Side-chain changes in a nanobody against ribonuclease P protein

The target is the protein component of ribonuclease P from Paludibacter, with this sequence: MSNTGLSFPKKEHLTGEIRVKRLFTEGQSFLAYPLRVVFLPDEPREIPLQALFSVPKRRFKRANKRNLLKRRMREAFRLHKSSLTGVLSQKALTIDVAFTYVANEPIAFSVIERKMIEALNILKEKAV

The starting nanobody, numbered sequentially along its chain, is: QVQLVESGGGLVQAGGSLRLSCAASGSISTSFRAGWYRQAPGKQRELVAAIWRSGKIKYADSVKGRFTLSRDNAKNTVYLQMNSLKPEDTAVYYCNVFLASSYWGQGTQVTVSS

Co-folded model of the target and the binder:
């Protein structure tokens, strides 16, 4: 039975043309290769952390490979996000974040997971 | 690295006023967010008042009309004028400034006696 703290429900997905554009034009970035992370604080919302995941067509022409890599990033995020969302809620902070895959080859889930943990810790250090 | 030094807290009777100050060791003019949060014992930390880079100011519903947030960019200082204080305003008040990362002050105690 899945733990609700480990789910990644639709309400935690960053959507909306205006907000996504603002994130990429005003956000700050860092690298936890193969992940490029862009984040931006925002006014308080009920859902403190909303995320999107991107795999550029330039790097992967086939949709099935892009979807695989997106799934790997989402799964890693789902498994490890709770510490960050908890602290954000505790301090009434809100951020938007984008994870972009920047390697030229598919990388195994275990590596993506390790770097996602690293990315989330950097986010905690910078945004909390 | 930016350091935040809070002052102005203390003990005050209900109906009284306090002015909190948060002096930053560096420029806060380009901050994404600057403001005040509070945490009472056994409760979650909550936003009291903040100003975002857009210039928008948001107040918690419980303090609207009683508290006023202001910022002096020349002095790198954020102020919270607290009027008509109530016992339920008793909390540790924290300054928060978001620049390249989030910075918090050490907290200053505000106690409102009835």
């Amino acid at each position: 039975m899945s733990n609700t703290g480990l789910s990644f429900p639709k309400k935690e997905h960053l959507t909306g043309e205006i907000r996504v554009k603002r994130l990429f034009t005003e956000g700050q970035s860092f690298l936890a290769y193969p992940l490029r992370v862009v984040f931006l604080p925002d006014e308080p919302r009920e859902i403190p952390l909303q995320a999107l995941f991107s795999v550029p067509k330039r790097r992967f022409k086939r949709a099935n490979k892009r979807n695989l890599l997106k799934r790997r990033m989402r799964e890693a995020f789902r498994l490890h996000k709770s510490s960050l969302t908890g602290v954000l809620s505790q301090k009434a902070l809100t951020i938007d974040v984008a994870f972009t895959y920047v390697a030229n080859e598919p990388i195994a889930f275990s590596v993506i997971e390790r770097k996602m943990i690293e990315a989330l810790n950097i986010l905690k250090e910078k945004a909390v | 690295q930016v350091q935040l030094v809070e002052s102005g807290g203390g003990l005050v009777q209900a109906g009284g006023s306090l002015r909190l100050s948060c002096a930053a060791s560096g420029s806060i003019s380009t901050s994404f967010r600057a403001g005040w949060y509070r945490q009472a014992p056994g409760k979650q930390r909550e936003l009291v008042a903040a100003i975002w880079r857009s210039g928008k100011i948001k107040y918690a519903d419980s303090v609207k009309g009683r508290f006023t947030l202001s910022r002096d960019n020349a002095k790198n200082t954020v102020y919270l004028q607290m009027n008509s204080l109530k016992p339920e305003d008793t909390a540790v008040y924290y300054c928060n400034v978001f620049l390249a990362s989030s910075y918090w002050g050490q907290g200053t105690q505000v106690t409102v006696s009835s």

All structures here are predicted, and each effect on binding is a computational judgment of the modelled interface, not a measurement.

The first variant, F32L, changes a CDR1 phenylalanine that lies against target residues Q28, L40 and P41. It is predicted to lower affinity sharply. No reliable model of the complex emerges, so the new contacts are unknown. Leucine is also hydrophobic, but it may not cover this patch as a flat ring does. The starting design remains the parent, the best design so far and the one to which each change is made.

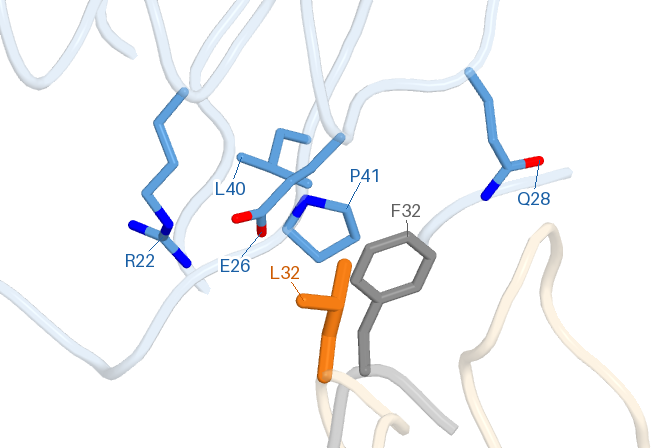
F32L near target Q28, L40 and P41, with the old side chain gray, the new one orange and target residues blue. The close-ups each come from a single predicted structure, whose polar contacts are dashed; the text follows the consensus of the predictions, so the two can differ.

W52Y/A100F changes two loops. In CDR2, W52 rests on target D42, E43 and P44, while in CDR3, A100 only grazes target Q28 and F39. Predicted binding improves greatly. The nanobody shifts, and Y52 keeps E43 and P44 while adding a hydrogen bond to the backbone of target A92. F100 spreads across target G27, Q28, F39, L40 and P41, plausibly burying surface that alanine leaves exposed. The credit cannot be divided from this variant alone, and both changes pass into the new parent.

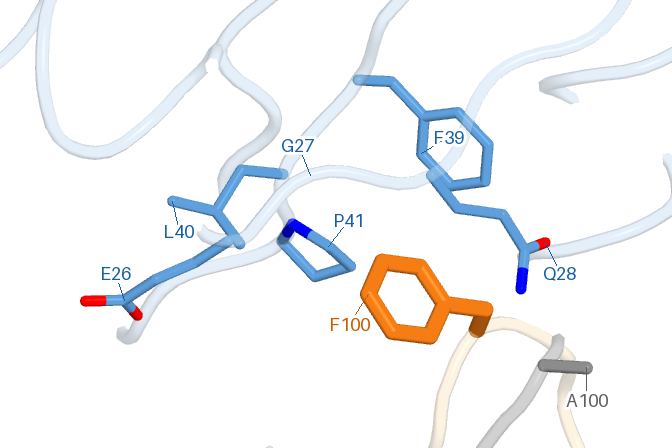
A100F beside target G27, Q28, F39, L40 and P41.

Y52F/F98I removes the hydroxyl from the tyrosine that bonds to target A92 and replaces a CDR3 ring touching target P41, L93 and A127. The pair is expected to weaken affinity. The pose shifts: F52 lacks the A92 bond, I98 no longer reaches L93, and binder R53 loses its salt bridge to target E26. The missing hydroxyl is a reasonable suspect, although either change could be responsible. Neither is kept.

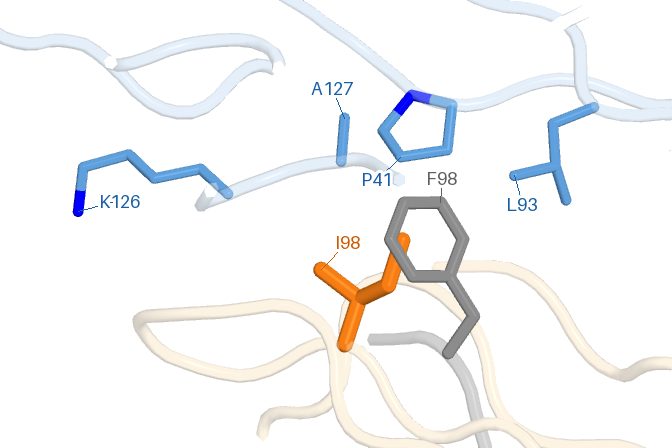
F98I among target P41, L93, K126 and A127.

F98L alters only the ring that meets target P41, L93 and A127. With this change, predicted binding rises. L98 retains just the L93 contact, binder R33 moves off L93, and binder K56 gains a salt bridge to target E43. These contacts do not clearly explain the gain, but a smaller side chain may let the surrounding interface settle more comfortably. L98 is carried forward.

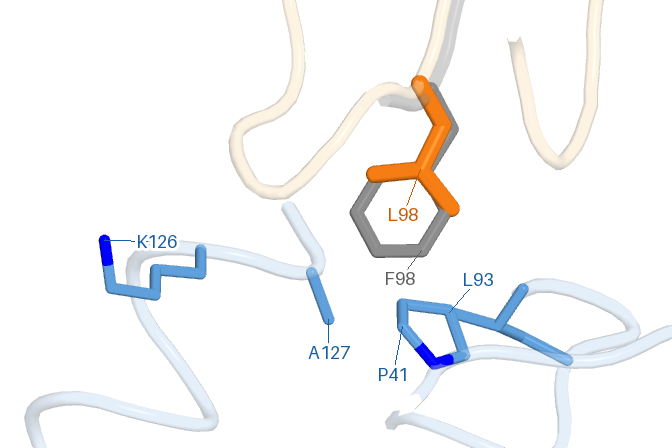
F98L with target P41, L93, K126 and A127.

R53L/L98P replaces a CDR2 arginine, which pairs with target E26 and lies near the positive R22, together with the leucine touching target L93. Its computed binding falls far short of the parent's, and the complex cannot be modelled with confidence. Leucine cannot form the salt bridge, and proline restricts the backbone and removes an amide hydrogen. Either could be damaging, and both are discarded.

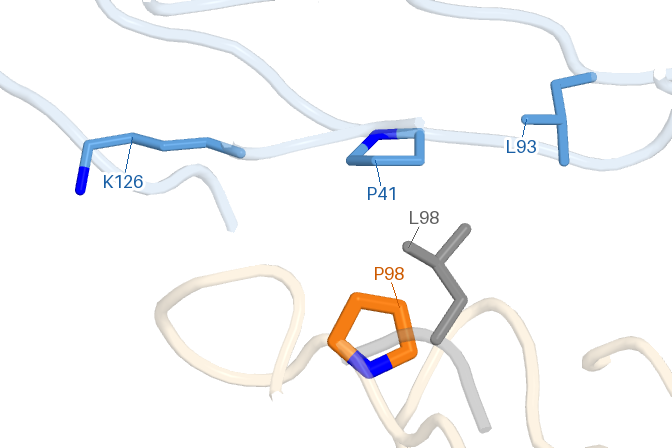
L98P near target P41, L93 and K126.

Y52S shortens the residue that lies along target E43 and P44 and bonds to the A92 backbone. Relative to the parent, the modelled interaction is much weaker. Serine touches E43 and hydrogen-bonds to it, but reaches neither P44 nor A92. A hydroxyl alone is apparently insufficient without the ring that supplies surface and holds it out toward A92. The parent keeps Y52.

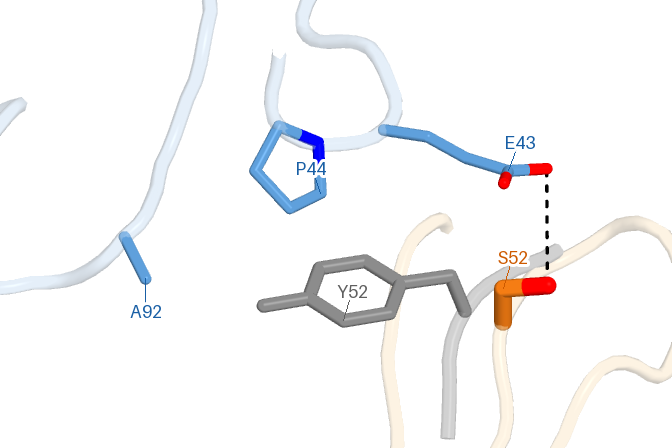
Y52S beside target E43, P44 and A92.

Y52V/S102D replaces the same tyrosine and a CDR3 serine that touches target V128 and shares a backbone hydrogen bond with target K126. The prediction classes this variant as strongly affinity-lowering, and gives it no dependable position on the target. Valine lacks both ring and hydroxyl, while aspartate brings a negative charge near the end of the target chain. Their effects cannot be separated, and the parent stands.

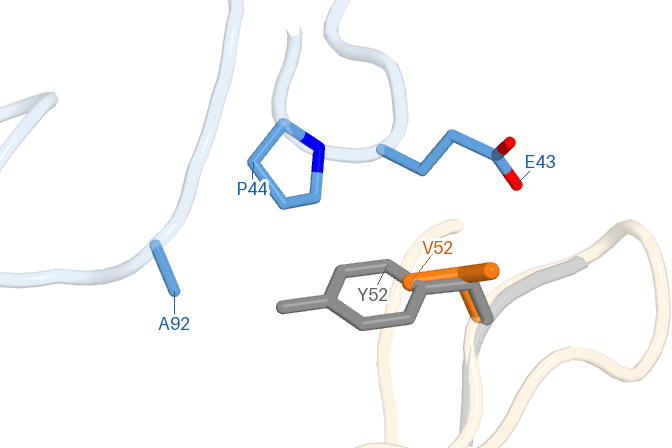
Y52V near target E43, P44 and A92, with the variant laid onto the earlier design's pose.

L98I/L99F changes neighboring CDR3 leucines, the first in contact with target L93 and the second just brushing target P41. Predicted binding holds. I98 still touches L93, and F99 makes little more of P41 than leucine does. An added ring seems to bring little where it hardly meets the target. The parent retains both leucines.

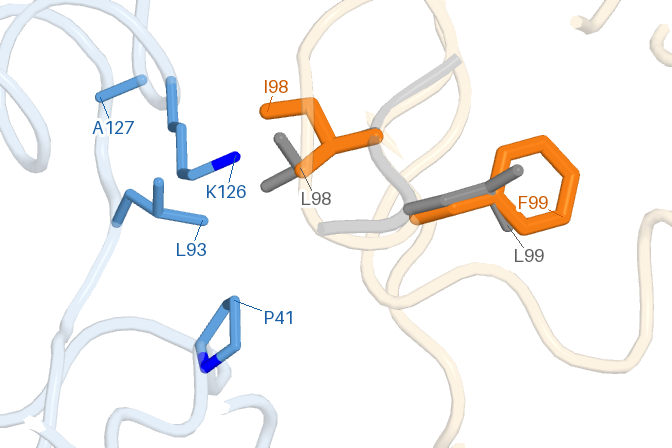
L98I/L99F near target P41, L93, K126 and A127.

K56R exchanges one positive residue for another in CDR2, where the lysine lies against target E43 and forms a salt bridge with it. The change leaves computed affinity about as it is. Arginine gives up E43 and instead hydrogen-bonds to the backbone of target P44. Either the two interactions are of similar value or neither contributes much. K56 stays.

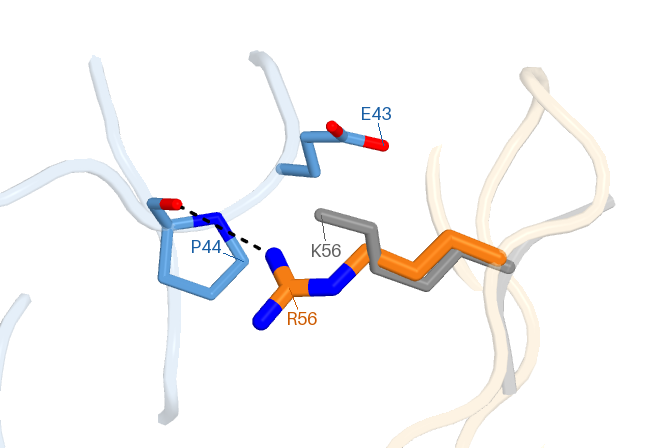
K56R beside target E43 and P44.

F100A restores the original alanine in place of the ring covering target G27, Q28 and F39 through P41. Predicted binding drops. Alanine makes only glancing contact with target Q28 and K126, and new contacts from binder R33 to target L93 and binder L98 to target P41 do not compensate. This single reversal shows that F100 contributes in its own right, probably by burying that broad patch, and the phenylalanine is retained.

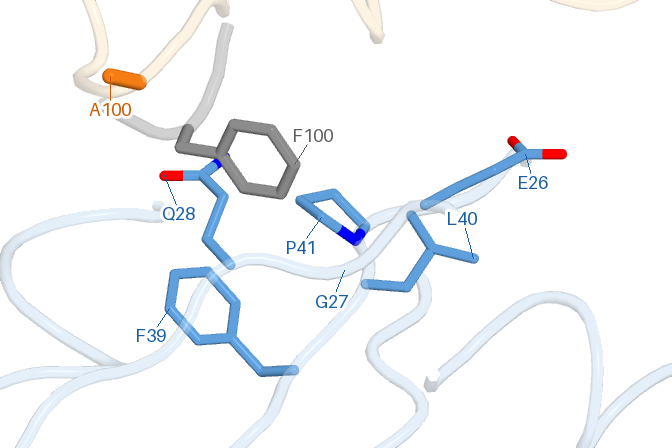
F100A against target G27, Q28, F39, L40 and P41.

Y52N puts a small amide where tyrosine contacts target E43, P44 and the A92 backbone. This variant is predicted to bind far less well than the parent, and its placement on the target is uncertain. Asparagine can form hydrogen bonds but, like serine, probably lacks the reach and flat surface needed here. It is not adopted.

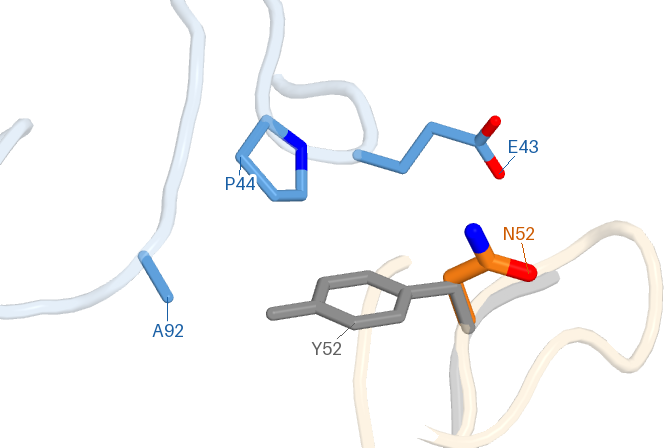
Y52N near target E43, P44 and A92, with the variant superimposed on the earlier design's pose.

F32V returns to the CDR1 ring, which in the present parent rests on target L40 and P41. Compared with the parent, the predicted interaction is much weaker. Valine contacts P41 and D42 but leaves L40, and the salt bridges from binder R53 to target E26 and binder K56 to target E43 disappear. Together with F32L, this suggests that the ring matters, at least with the neighboring residues as they are. F32 remains.

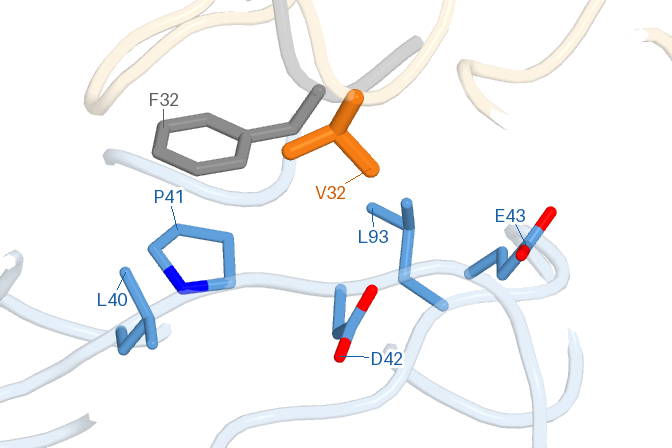
F32V among target L40, P41, D42, E43 and L93.

Y52R offers a long, positive side chain in place of the tyrosine that bonds to target A92 and lies by P44 and the acidic E43. It is computed to be strongly affinity-lowering. The nanobody adopts a different pose, with R52 against target E26 and close to the like charge of target R22. Length and a charge opposite to E43 apparently cannot substitute for the tyrosine's fit, so the parent is unchanged.

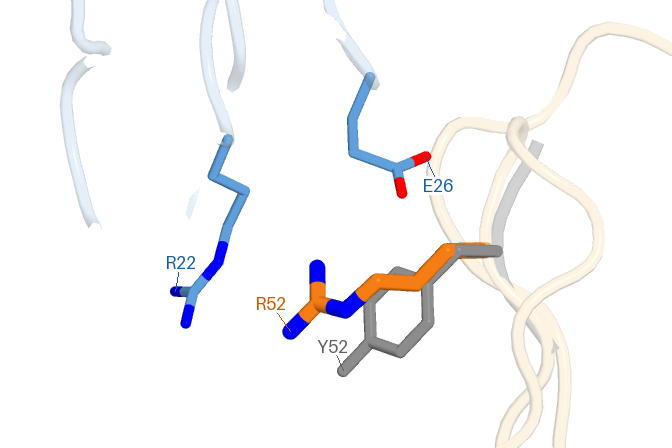
Y52R near target R22 and E26, with the old binder laid onto the new pose.

S102A removes the hydroxyl from the serine that touches target V128 and bonds, backbone to backbone, with target K126. Modelled binding is essentially unchanged. Alanine preserves both interactions, as is reasonable when the hydrogen bond belongs to the main chain. With no advantage to the change, S102 stays.

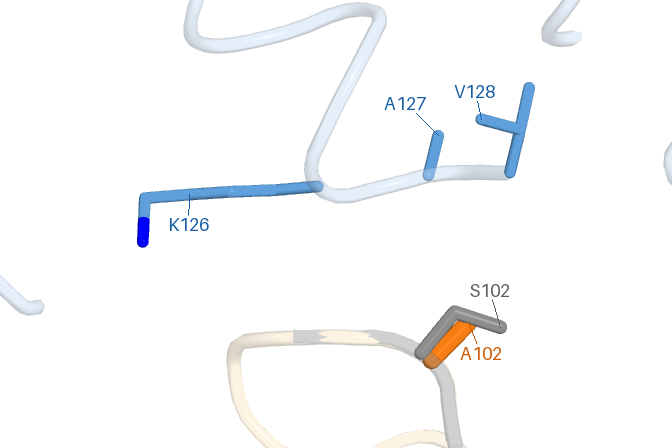
S102A alongside target K126, A127 and V128.

F32V/R33M replaces the ring on target L40 and P41 along with the adjacent arginine, which hydrogen-bonds to the backbone of target K91. The pair leaves predicted affinity near the parent's. V32 again meets P41 and D42, the same salt bridges are lost, and M33 only skims target L93. Since F32V alone fares so poorly, R33M evidently offsets it, and the lost salt bridges cannot be the whole explanation for that earlier result. The contacts do not account for the recovery, although removing a positive charge near K91 may help. The parent is kept.

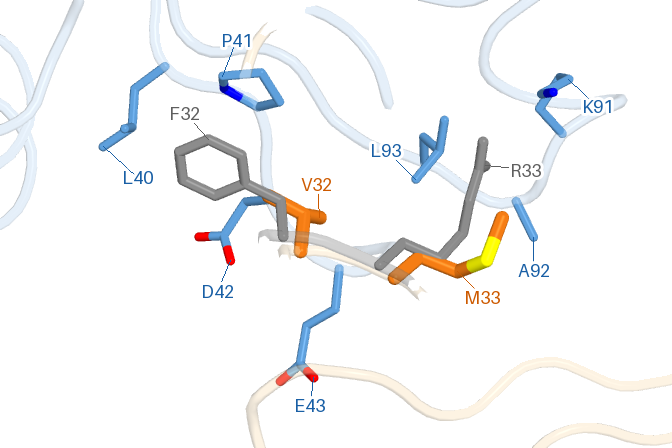
F32V/R33M near target L40, P41, D42, K91 and L93.

L98Q introduces a polar amide where leucine contacts target L93. Predicted binding increases. Glutamine keeps the L93 contact and adds a hydrogen bond to the backbone of target K126, which probably explains the gain: its methylene groups can serve as leucine does while its tip finds a polar partner. Binder R33 now lies close to the positive charge of target K91. This variant becomes the parent.

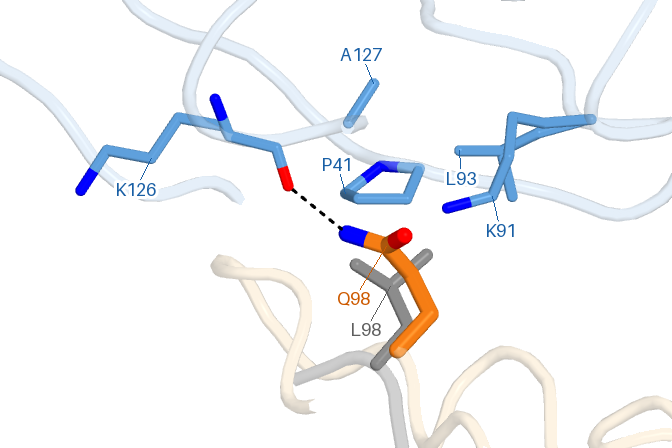
L98Q among target P41, K91, L93, K126 and A127.

R33L replaces the CDR1 arginine that bonds to the backbone of target K91 while sitting near that residue's like charge. The variant outperforms the parent in predicted binding. L33 settles against target L93, binder N96 and Q98 gain hydrogen bonds to K91, and binder R45 gains one to target Q90. The likely reason is that leucine relieves repulsion, suits its hydrophobic neighbor and frees K91 for other partners, in keeping with the effect of R33M. L33 is carried forward.

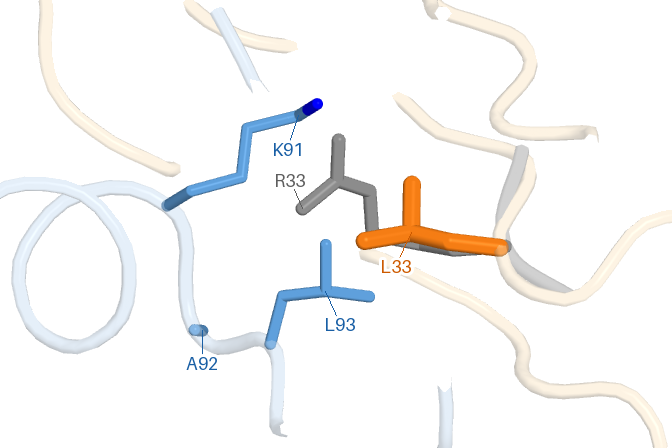
R33L beside target K91, A92 and L93.

S54N enlarges a CDR2 serine that hydrogen-bonds to target E43. Relative to the parent, it makes the computed interaction weaker. Asparagine loses that bond and only lightly contacts target R22 and E26. Binder R53 is no longer near the like charge of R22, but any relief is insufficient. The short serine seems better placed to meet E43, and it is retained.

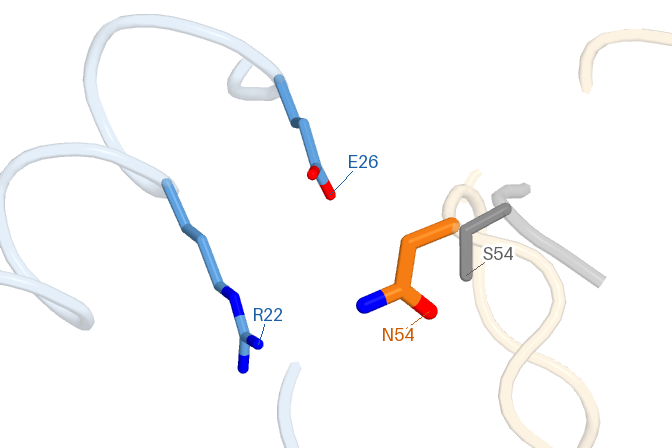
S54N near target R22 and E26, with the old binder superimposed on the new pose.

The best design overall carries R33L/W52Y/F98Q/A100F. Its interface is modelled with confidence, and it is predicted to bind far better than the starting nanobody. Its sequence is: QVQLVESGGGLVQAGGSLRLSCAASGSISTSFLAGWYRQAPGKQRELVAAIYRSGKIKYADSVKGRFTLSRDNAKNTVYLQMNSLKPEDTAVYYCNVQLFSSYWGQGTQVTVSS

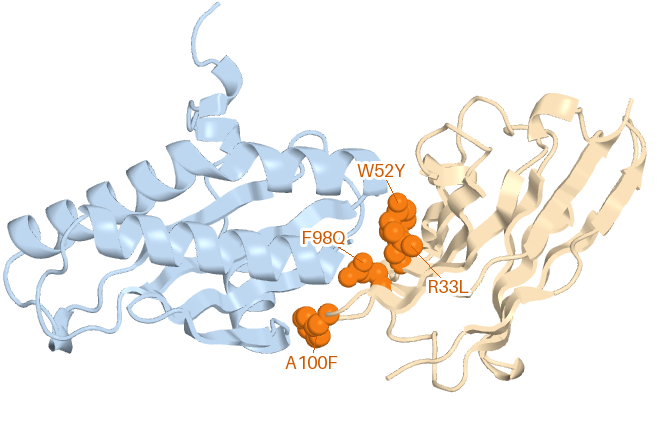
The whole final complex, with the target pale blue, the binder pale orange and the side chains that differ from the start as orange spheres.

For this target, the predictions favor aromatic residues at three binder positions. F100 covers the surface formed by target G27, Q28 and F39 through P41, and F32 meets L40 and P41. Y52 lies along target E43 and P44 while bonding to the A92 backbone, and no replacement tried matches it. Smaller residues at 100 or 32 are disfavored, although valine at 32 is tolerated when methionine replaces R33.

Around target K91 and L93, the predictions favor uncharged side chains: a hydrophobic leucine at binder position 33, and at 98 a glutamine that both touches L93 and hydrogen-bonds to K91 and the K126 backbone. Serine at binder position 54 suits target E43. Binder R53 is worth keeping as the partner of target E26, though it is never changed alone. Positions 56, 99 and 102 accept the substitutions K56R, L99F (with L98I) and S102A without predicted gain. The clearest things to avoid are small or positively charged replacements for Y52, loss of the ring at 100, and a positive side chain beside target K91.